# Side-chain changes in a minibinder against a bacterial thioredoxin-like protein

A loop tryptophan, just ahead of the Cys-Gly-Pro-Cys motif typical of thioredoxins, is the most distinctive residue of this site. The target is a thiol-disulfide isomerase or thioredoxin from Pseudomonadota, and the binder is a 63-residue miniprotein with an N-terminal loop and two helices. All structures here are modeled, so every effect on binding is a prediction rather than a measurement.

Target: MRLLMLAFLAPALLLAGCDRQKETASQGAPKMESAAKDGEHFPTGRLDRSHAGTPAPKELFQDPDGAPASFSDFRGKPLLVNLWATWCGPCKVEMPSLDALAAREAGRVEVLALSQDMAGRDKVTAYFADNDFKQLEPFLDPELATMFALKVDTLPTTILYDAEGKEVWRMTGMEDWAAERAAKLLKEAEAG

Starting binder: QPNPDYQTVEEPLREEAIEVFLEKVKENPDDPEAIEEALKKFEKRMKIIEEMEKRRKEEEEEQ

Predicted starting complex, target first:
């Protein structure tokens, strides 16, 4: 709460701070000064398709019970992997919308909240208990093996895999996962 | 924090790696094998964090 979450009360500040204008319906990005502001400063996450087709890494992480798991366990459906941590303020701001997405897409898209916390499962499970998530479960990457293999150095980072385990896109920064943009982006993992 | 929409990982991970190591030492004060194993894991984690930082800085310079 005292974290920058108040600064992420999306309705007002982020939208207003963009000064966007928008002269072009063809513009994919809100902006006023164009290229210099790409991605990192906008209220929605920065999309990166340059890794499309790359298979998910083979490194193991922990399932909610602490047993070994891997991305290959999720083949057969699109998989949305959210890399986060309890010390990451913007991660926590988006997590309720990610839970709402997971509940809406249950059975069609798997949503994996993969914590990068090294200090142990207790902090992660306490966070989940405090937020009463309906669908998300606490997966952990405490050895950082998955984050390192994915070359992720910024949180939150969210990666969409298709049903065959091939990356479709990744998103850097927080996103309103309950909003229309996220719904459209998820369709990219469906068999066209 | 230059962008409220995301956070780079190196400093929080470094702080956490130190915390985990110190807790293992506290839990096993008279067990040199446990302390040595904890030190090994700490050094491995710090190396991973250093590599993450190098990657990010190199990408920033290419942008």
């Amino acid at each position: 709460m005292r974290l920058l979450m108040l600064a992420f009360l999306a309705p007002a500040l982020l939208l207003a701070g963009c000064d966007r204008q928008k002269e072009t319906a063809s513009q994919g990005a809100p902006k006023m000064e164009s290229a210099a502001k790409d991605g990192e400063h906008f209220p929605t996450g920065r999309l990166d398709r340059s890794h499309a087709g790359t298979p998910a890494p083979k490194e193991l992480f922990q399932d909610p019970d602490g047993a070994p798991a891997s991305f290959s366990d999720f083949r057969g459906k699109p998989l949305l992997v959210n890399l986060w941590a309890t010390w990451c303020g913007p991660c926590k701001v988006e997590m309720p919308s990610l839970d709402a997405l997971a509940a809406r897409e249950a059975g069609r898209v798997e949503v994996l909240a993969l914590s990068q916390d090294m200090a142990g499962r207790d902090k992660v499970t306490a966070y989940f208990a405090d937020n009463d998530f309906k669908q998300l479960e606490p997966f952990l990457d405490p050895e950082l093996a998955t984050m390192f293999a994915l070359k992720v150095d910024t949180l939150p980072t969210t990666i969409l895999y298709d049903a065959e385990g091939k990356e479709v896109w990744r998103m850097t920064g927080m996103e309103d996962w309950a909003a229309e943009r996220a719904a459209k982006l998820l369709k990219e993992a469906e068999a066209g | 924090q230059p962008n409220p929409d995301y956070q780079t990982v190196e400093e929080p991970l470094r702080e956490e790696a130190i915390e985990v190591f110190l807790e293992k030492v506290k839990e096993n004060p008279d067990d040199p094998e446990a302390i040595e194993e904890a030190l090994k894991k700490f050094e491995k984690r710090m190396k991973i964090i250093e590599e993450m930082e190098k990657r990010r800085k190199e990408e920033e310079e290419e942008q």

The binder's loop runs along the target's T154, L155 and M174. Helix 1 crosses the target's tryptophan, W87, and reaches M118, while helix 2 faces E143, M147 and F148. Each variant is built on the running best and compared with it.

## D5G+Y6A+P12D

In the binder's loop, D5 touches the target's P43 and makes a backbone hydrogen bond with M174, and Y6 rests on T154. P12 of helix 1 lies against W87. Predicted binding is essentially unchanged, and the starting design remains the running best. A6 only grazes the target, but G5 keeps the backbone bond and D12 still meets W87. The loop may depend more on its main chain than on these side chains.

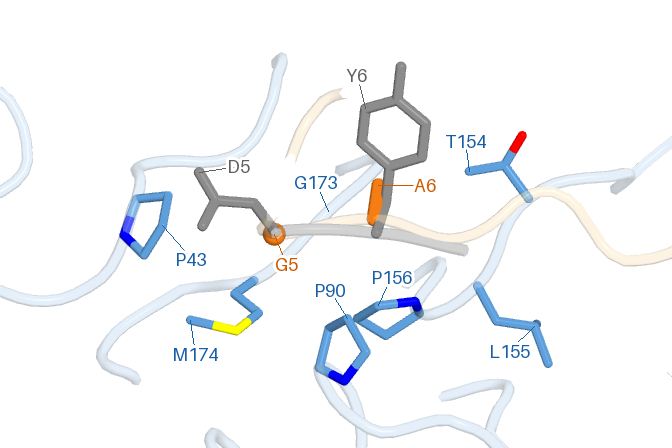
D5G and Y6A near the target's P43, T154 and M174, with old side chains in gray, new ones in orange and target residues in blue. Here and below, any dashes link polar atoms that lie close in one sampled model; only those that persist from model to model count as bonds in the text.

## E51V+M52L

On helix 2, E51 contacts the target's F148, and M52 contacts both M147 and F148. The variant is predicted to bind more tightly and becomes the running best. V51 and L52 keep the same partners. Removing a charge beside an aromatic ring and replacing flexible methionine with leucine could each suit this nonpolar patch, but their effects are not separated.

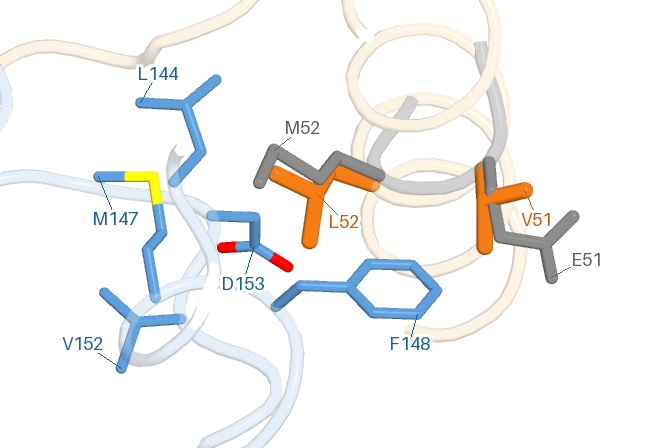
M52L and E51V beside the target's M147 and F148.

## Q7Y+L13P

The binder's Q7 touches the target's W87 and P90 and pairs its backbone with L155. L13, in helix 1, sits among W87, M118 and L144. These changes are predicted to impair binding severely and are dropped. The binder shifts, the loop loses its backbone bonds to L155 and M174, and P13 reaches only W87. Proline probably distorts the helix, although tyrosine may also dislodge the loop.

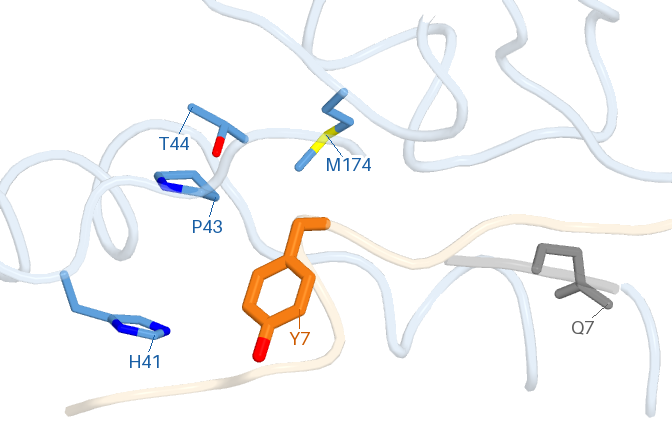
Q7Y near the target's P43, T44 and M174, with the old binder overlaid on the new pose.

## A17M+K41M

A17 of helix 1 lies against the target's M118, and K41 of helix 2 forms a salt bridge with E143. The variant is inferior by the score and is not kept. M17 still contacts M118, while M41 hardly reaches E143, and the binder's L52 leaves M147. Either crowding at position 17 or the lost charge pair could be responsible.

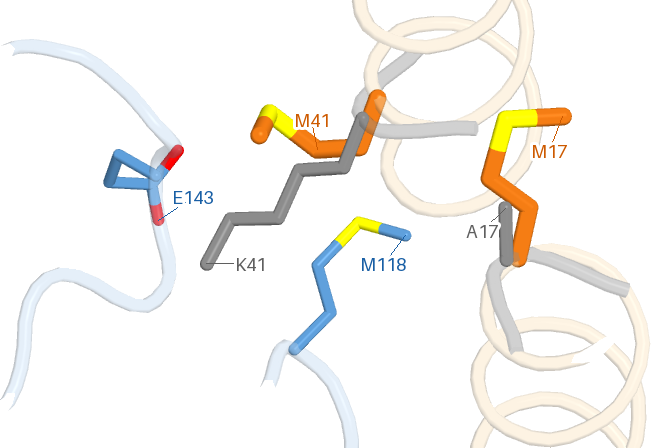
A17M and K41M with the target's M118 and E143.

## V9A+K41N+I48V

V9 of helix 1 nestles among the target's W87, M147 and D153 to L155, with a backbone bond to D153. On helix 2, K41 pairs with E143 and I48 covers L144 and F148. The score barely moves, so the running best stands. A9 retains the backbone bond and the W87 contact, V48 keeps its partners, and N41 leaves the interface. The K41 salt bridge thus appears dispensable, which makes A17M the likelier problem in the preceding variant.

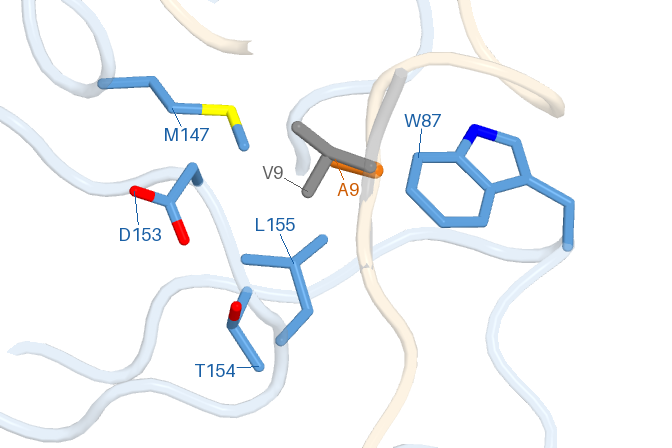
V9A among the target's W87, M147, D153, T154 and L155.

## D5Y+L13M+K44R

The loop's D5 contacts the target's P43 and the M174 backbone, and L13 of helix 1 contacts W87, M118 and L144. K44 of helix 2 has no stable partner. Together the changes are predicted to improve binding, and all are carried forward in a new running best. Y5 adds packing against M174, M13 extends to Q116 and M147, and R44 engages both the carboxylate and the backbone of E143. Fuller nonpolar packing and the added charge pair are both plausible contributors.

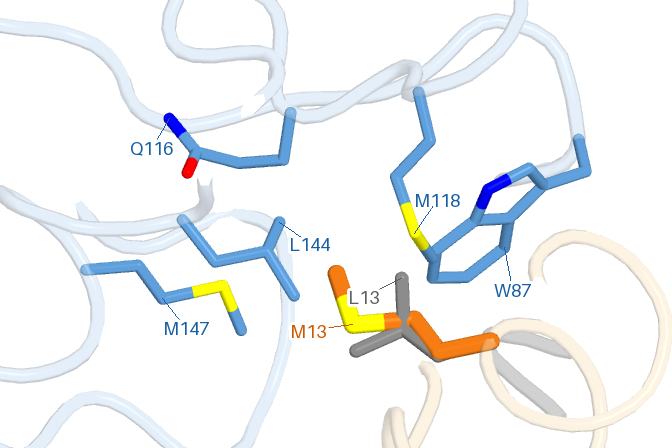
L13M among the target's W87, Q116, M118, L144 and M147.

## P12G+L52N+R55F

P12 of helix 1 rests on the target's W87. On helix 2, L52 covers M147, F148 and K151, and R55 lies along K151 and hydrogen-bonds to its backbone. This variant is predicted to bind far more weakly and is discarded. The binder moves, G12 scarcely touches W87, N52 retains only F148, and F55 makes no lasting contact. A polar amide on the nonpolar patch is a likely cost, and glycine may also loosen helix 1.

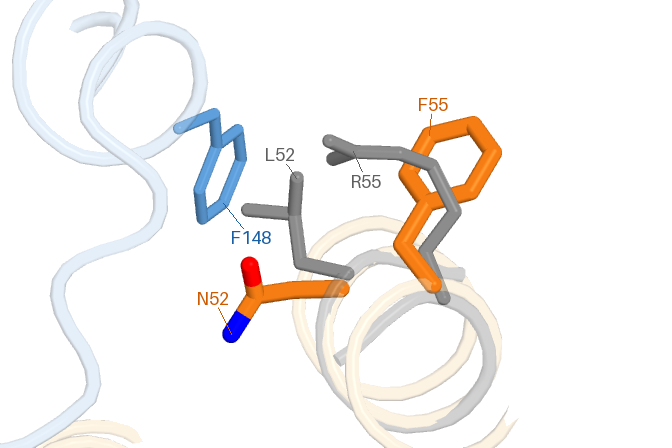
L52N and R55F near the target's F148, with the old binder overlaid on the new pose.

## I48L+R55F

The binder's I48 sits on the target's L144 and F148, and R55, further along helix 2, bonds to the K151 backbone. Binding is predicted to weaken, and neither change is retained. L48 keeps the same partners, and F55 lies against F148 and K151 but cannot make arginine's hydrogen bond. The binder's L52 also loses F148, suggesting that the new side chains disturb the fit around that ring.

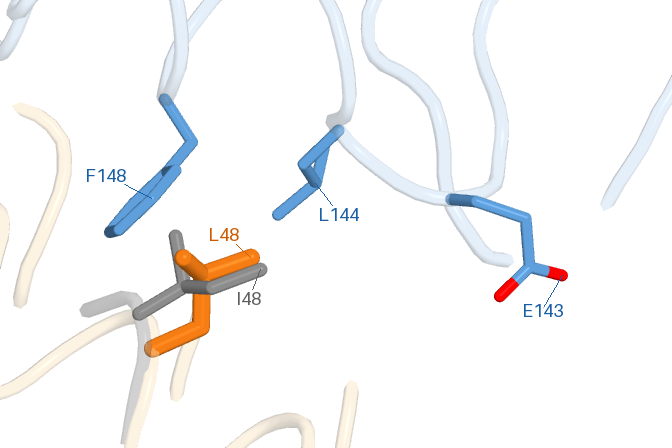
I48L beside the target's E143, L144 and F148.

## A17P+V20A+R56K

On helix 1, A17 touches the target's M118, and V20 touches M118 and A119. R56 of helix 2 lies against D153. By the score, the variant is inferior to the running best, which stays. P17 and A20 make only marginal contact, K56 releases D153, and the binder's M13 loses W87, M118 and M147. A mid-helix proline and a shorter side chain at position 20 probably unseat helix 1.

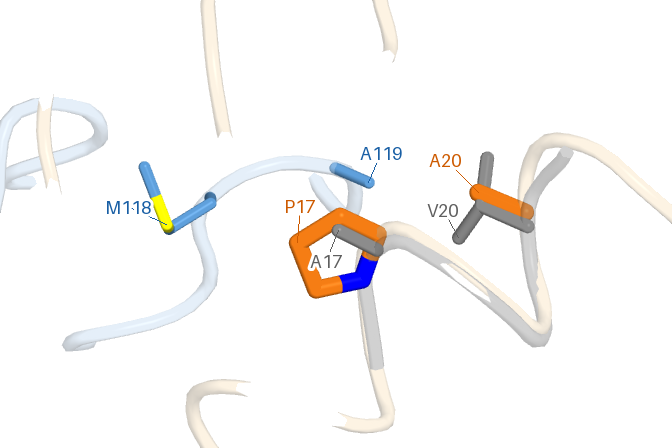
V20A and A17P near the target's M118 and A119, with the old binder overlaid on the new pose.

## P2N+R44K+E61A

The binder's P2 and E61, near its two ends, have no stable target contacts, whereas R44 of helix 2 bonds with the target's E143. Predicted binding stays about level, and the changes are not adopted. None of the new residues holds a contact. Losing the arginine's bonds seems to cost little, so the earlier gain from D5Y+L13M+K44R more likely comes from position 5, position 13 or both.

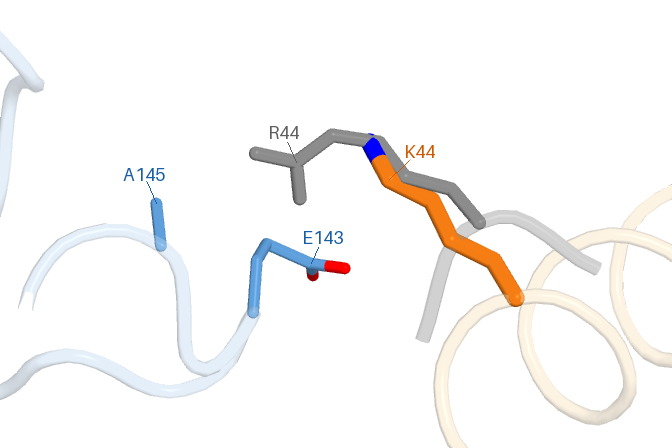
R44K near the target's E143 and A145.

## P2N+E61A

Here the binder's P2, in the loop, and E61, in helix 2, change while R44 stays. Neither old residue engages the target. The variant is comparable by the score and leaves the running best in place. N2 and A61 also stay clear of the target, so these changes are unlikely to have masked a cost of R44K.

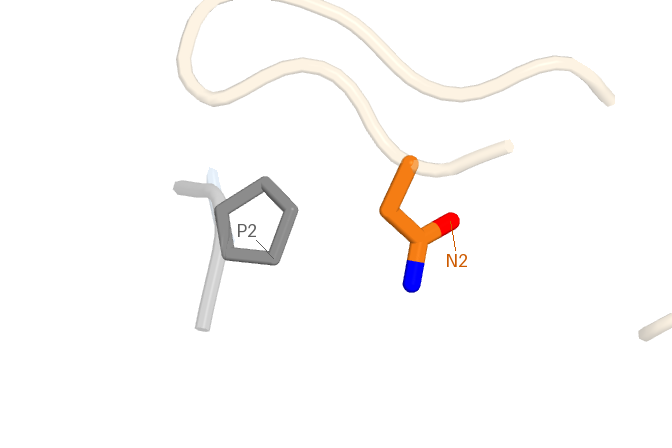
P2N, with the old binder overlaid on the new pose and no target residue close enough to draw.

## Y5I+R55E+R56H

The loop's Y5 contacts the target's P43 and M174. On helix 2, R55 bonds to the K151 backbone and R56 touches D153. The combination is predicted to impair binding and is set aside. I5 preserves the tyrosine's contacts and H56 gains a hydrogen bond to D153, but E55 nearly loses K151. Replacing two arginines with glutamate and histidine close to the acidic D153 may be unfavorable, although no change is isolated.

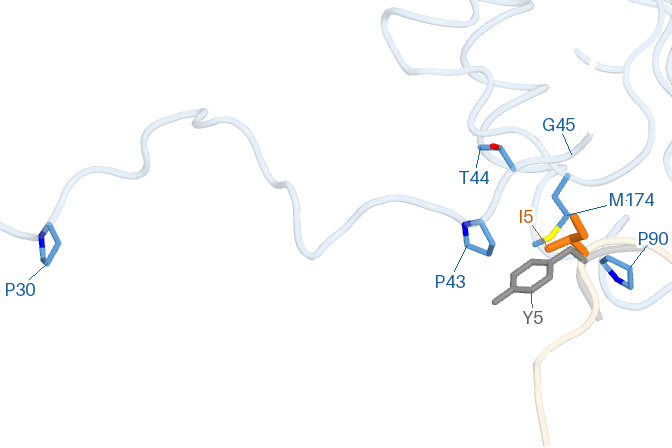
Y5I near the target's P43, T44 and M174.

## E16N+R44K+I49M

E16 of helix 1 hydrogen-bonds to the target's W87 and to the backbone of M118 and A119, despite the like charge of nearby D117. On helix 2, R44 pairs with E143 and I49 brushes M118 and L144. Predicted binding is much weaker, and the running best is retained. N16 loses the hydrogen bonds, K44 releases E143, and M49 remains peripheral. Since R44K is tolerated in another variant, the likeliest cause is that the shorter, neutral asparagine cannot replace glutamate's carboxylate, though I49M may contribute.

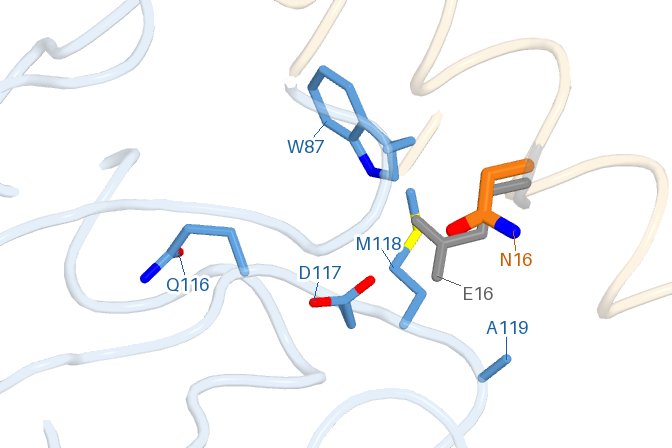
E16N beside the target's W87, D117, M118 and A119.

## P2K+I49V+L52H

The loop's P2 is free of the target. On helix 2, I49 lightly touches the target's M118 and L144, and L52 covers M147, F148 and K151. The variant is far inferior by the score and is not taken forward. K2 and V49 hold no contacts, while H52 trades the nonpolar patch for D153 and a hydrogen bond to the V152 backbone. As with L52N, a polar residue here seems a poor substitute for leucine.

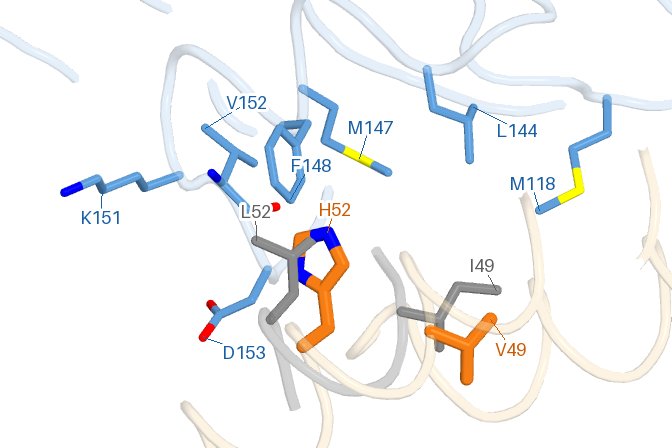
L52H and I49V near the target's L144, M147, F148, V152 and D153.

## V20F+I49V

V20 of helix 1 rests on the target's M118 and A119, and I49 of helix 2 grazes M118 and L144. The pair is predicted to bind more weakly, so the running best holds. F20 touches only A119, V49 withdraws, and the binder's L52 loses M147 and K151. The ring may fit poorly beside M118, or the smaller valine may give less support to neighboring side chains.

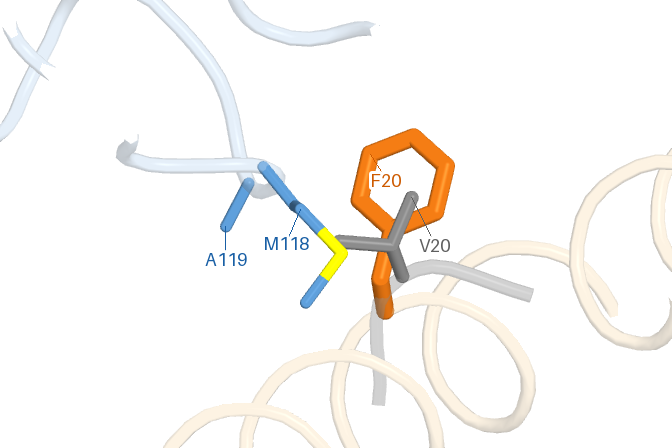
V20F beside the target's M118 and A119.

## R45H+I48F

R45 of helix 2 touches the target's M118, bonds to the P142 backbone and forms a salt bridge with E143. I48 covers L144 and F148. A large loss of binding is predicted, and both changes are dropped. H45 keeps only M118, F48 moves from L144 to M147, and the binder's L52 loses its whole patch. New salt bridges elsewhere do not compensate. The bulky ring probably displaces L52, while histidine lacks arginine's reach and dependable charge.

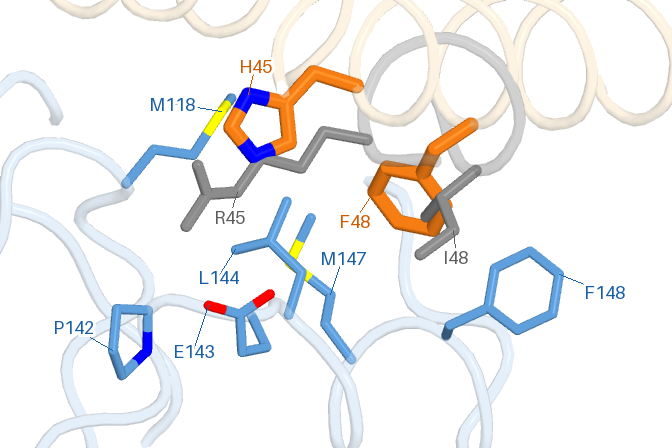
R45H and I48F near the target's M118, P142, E143, M147 and F148.

## K47A+E50D

The binder's K47 and E50 lie on helix 2 without stable target contacts. No appreciable change in binding is predicted, and the running best is kept. A47 and D50 likewise stay off the target. The L52 contact with M147 and the R55 bond to K151 both lapse, so neither loss alone is likely to explain the declines in other variants.

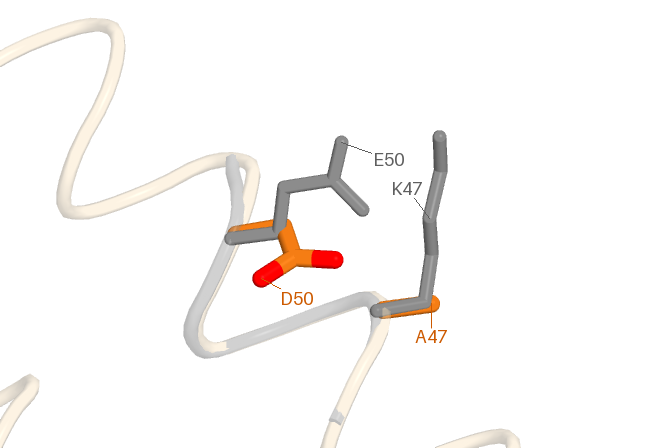
K47A and E50D, with no target residue close enough to draw.

## The best design and what the target favors

The best design carries D5Y+L13M+K44R+E51V+M52L. It has a confidently modeled interface and is predicted to bind more tightly than the starting design.

Final binder: QPNPYYQTVEEPMREEAIEVFLEKVKENPDDPEAIEEALKKFERRMKIIEVLEKRRKEEEEEQ

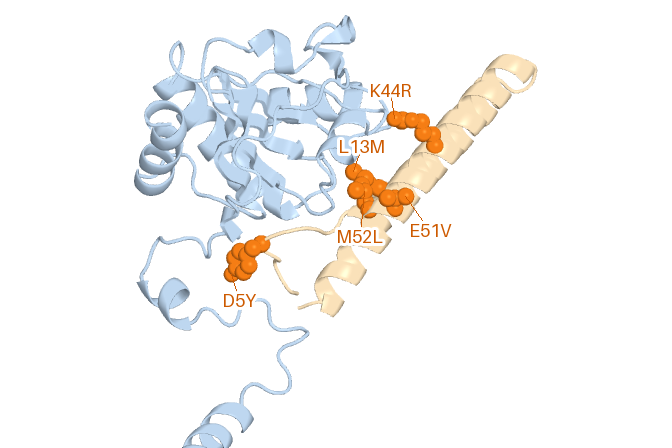
The final complex, with the target in pale blue, the binder in pale orange and side chains that differ from the start as orange spheres.

Because changes come in groups, most preferences at single positions are inferences. The predictions favor a binder whose positions 5, 7 and 9 pair their backbone with the target's M174, L155 and D153, with tyrosine suiting position 5. Helix 1 does best with methionine at 13 between the target's W87 and M118, glutamate at 16 to accept hydrogen bonds, and compact alanine and valine at 17 and 20.

On helix 2, the predictions favor aliphatic residues over the target's L144, M147 and F148: isoleucine or valine at 48, valine at 51 and leucine at 52. Arginine is preferred at 45, facing E143, and probably at 55, while the salt bridges from 41 and 44 each appear optional. The changes to avoid are proline at 13 or 17, asparagine at 16, polar residues at 52, and bulky replacements at 17, 20 or 48.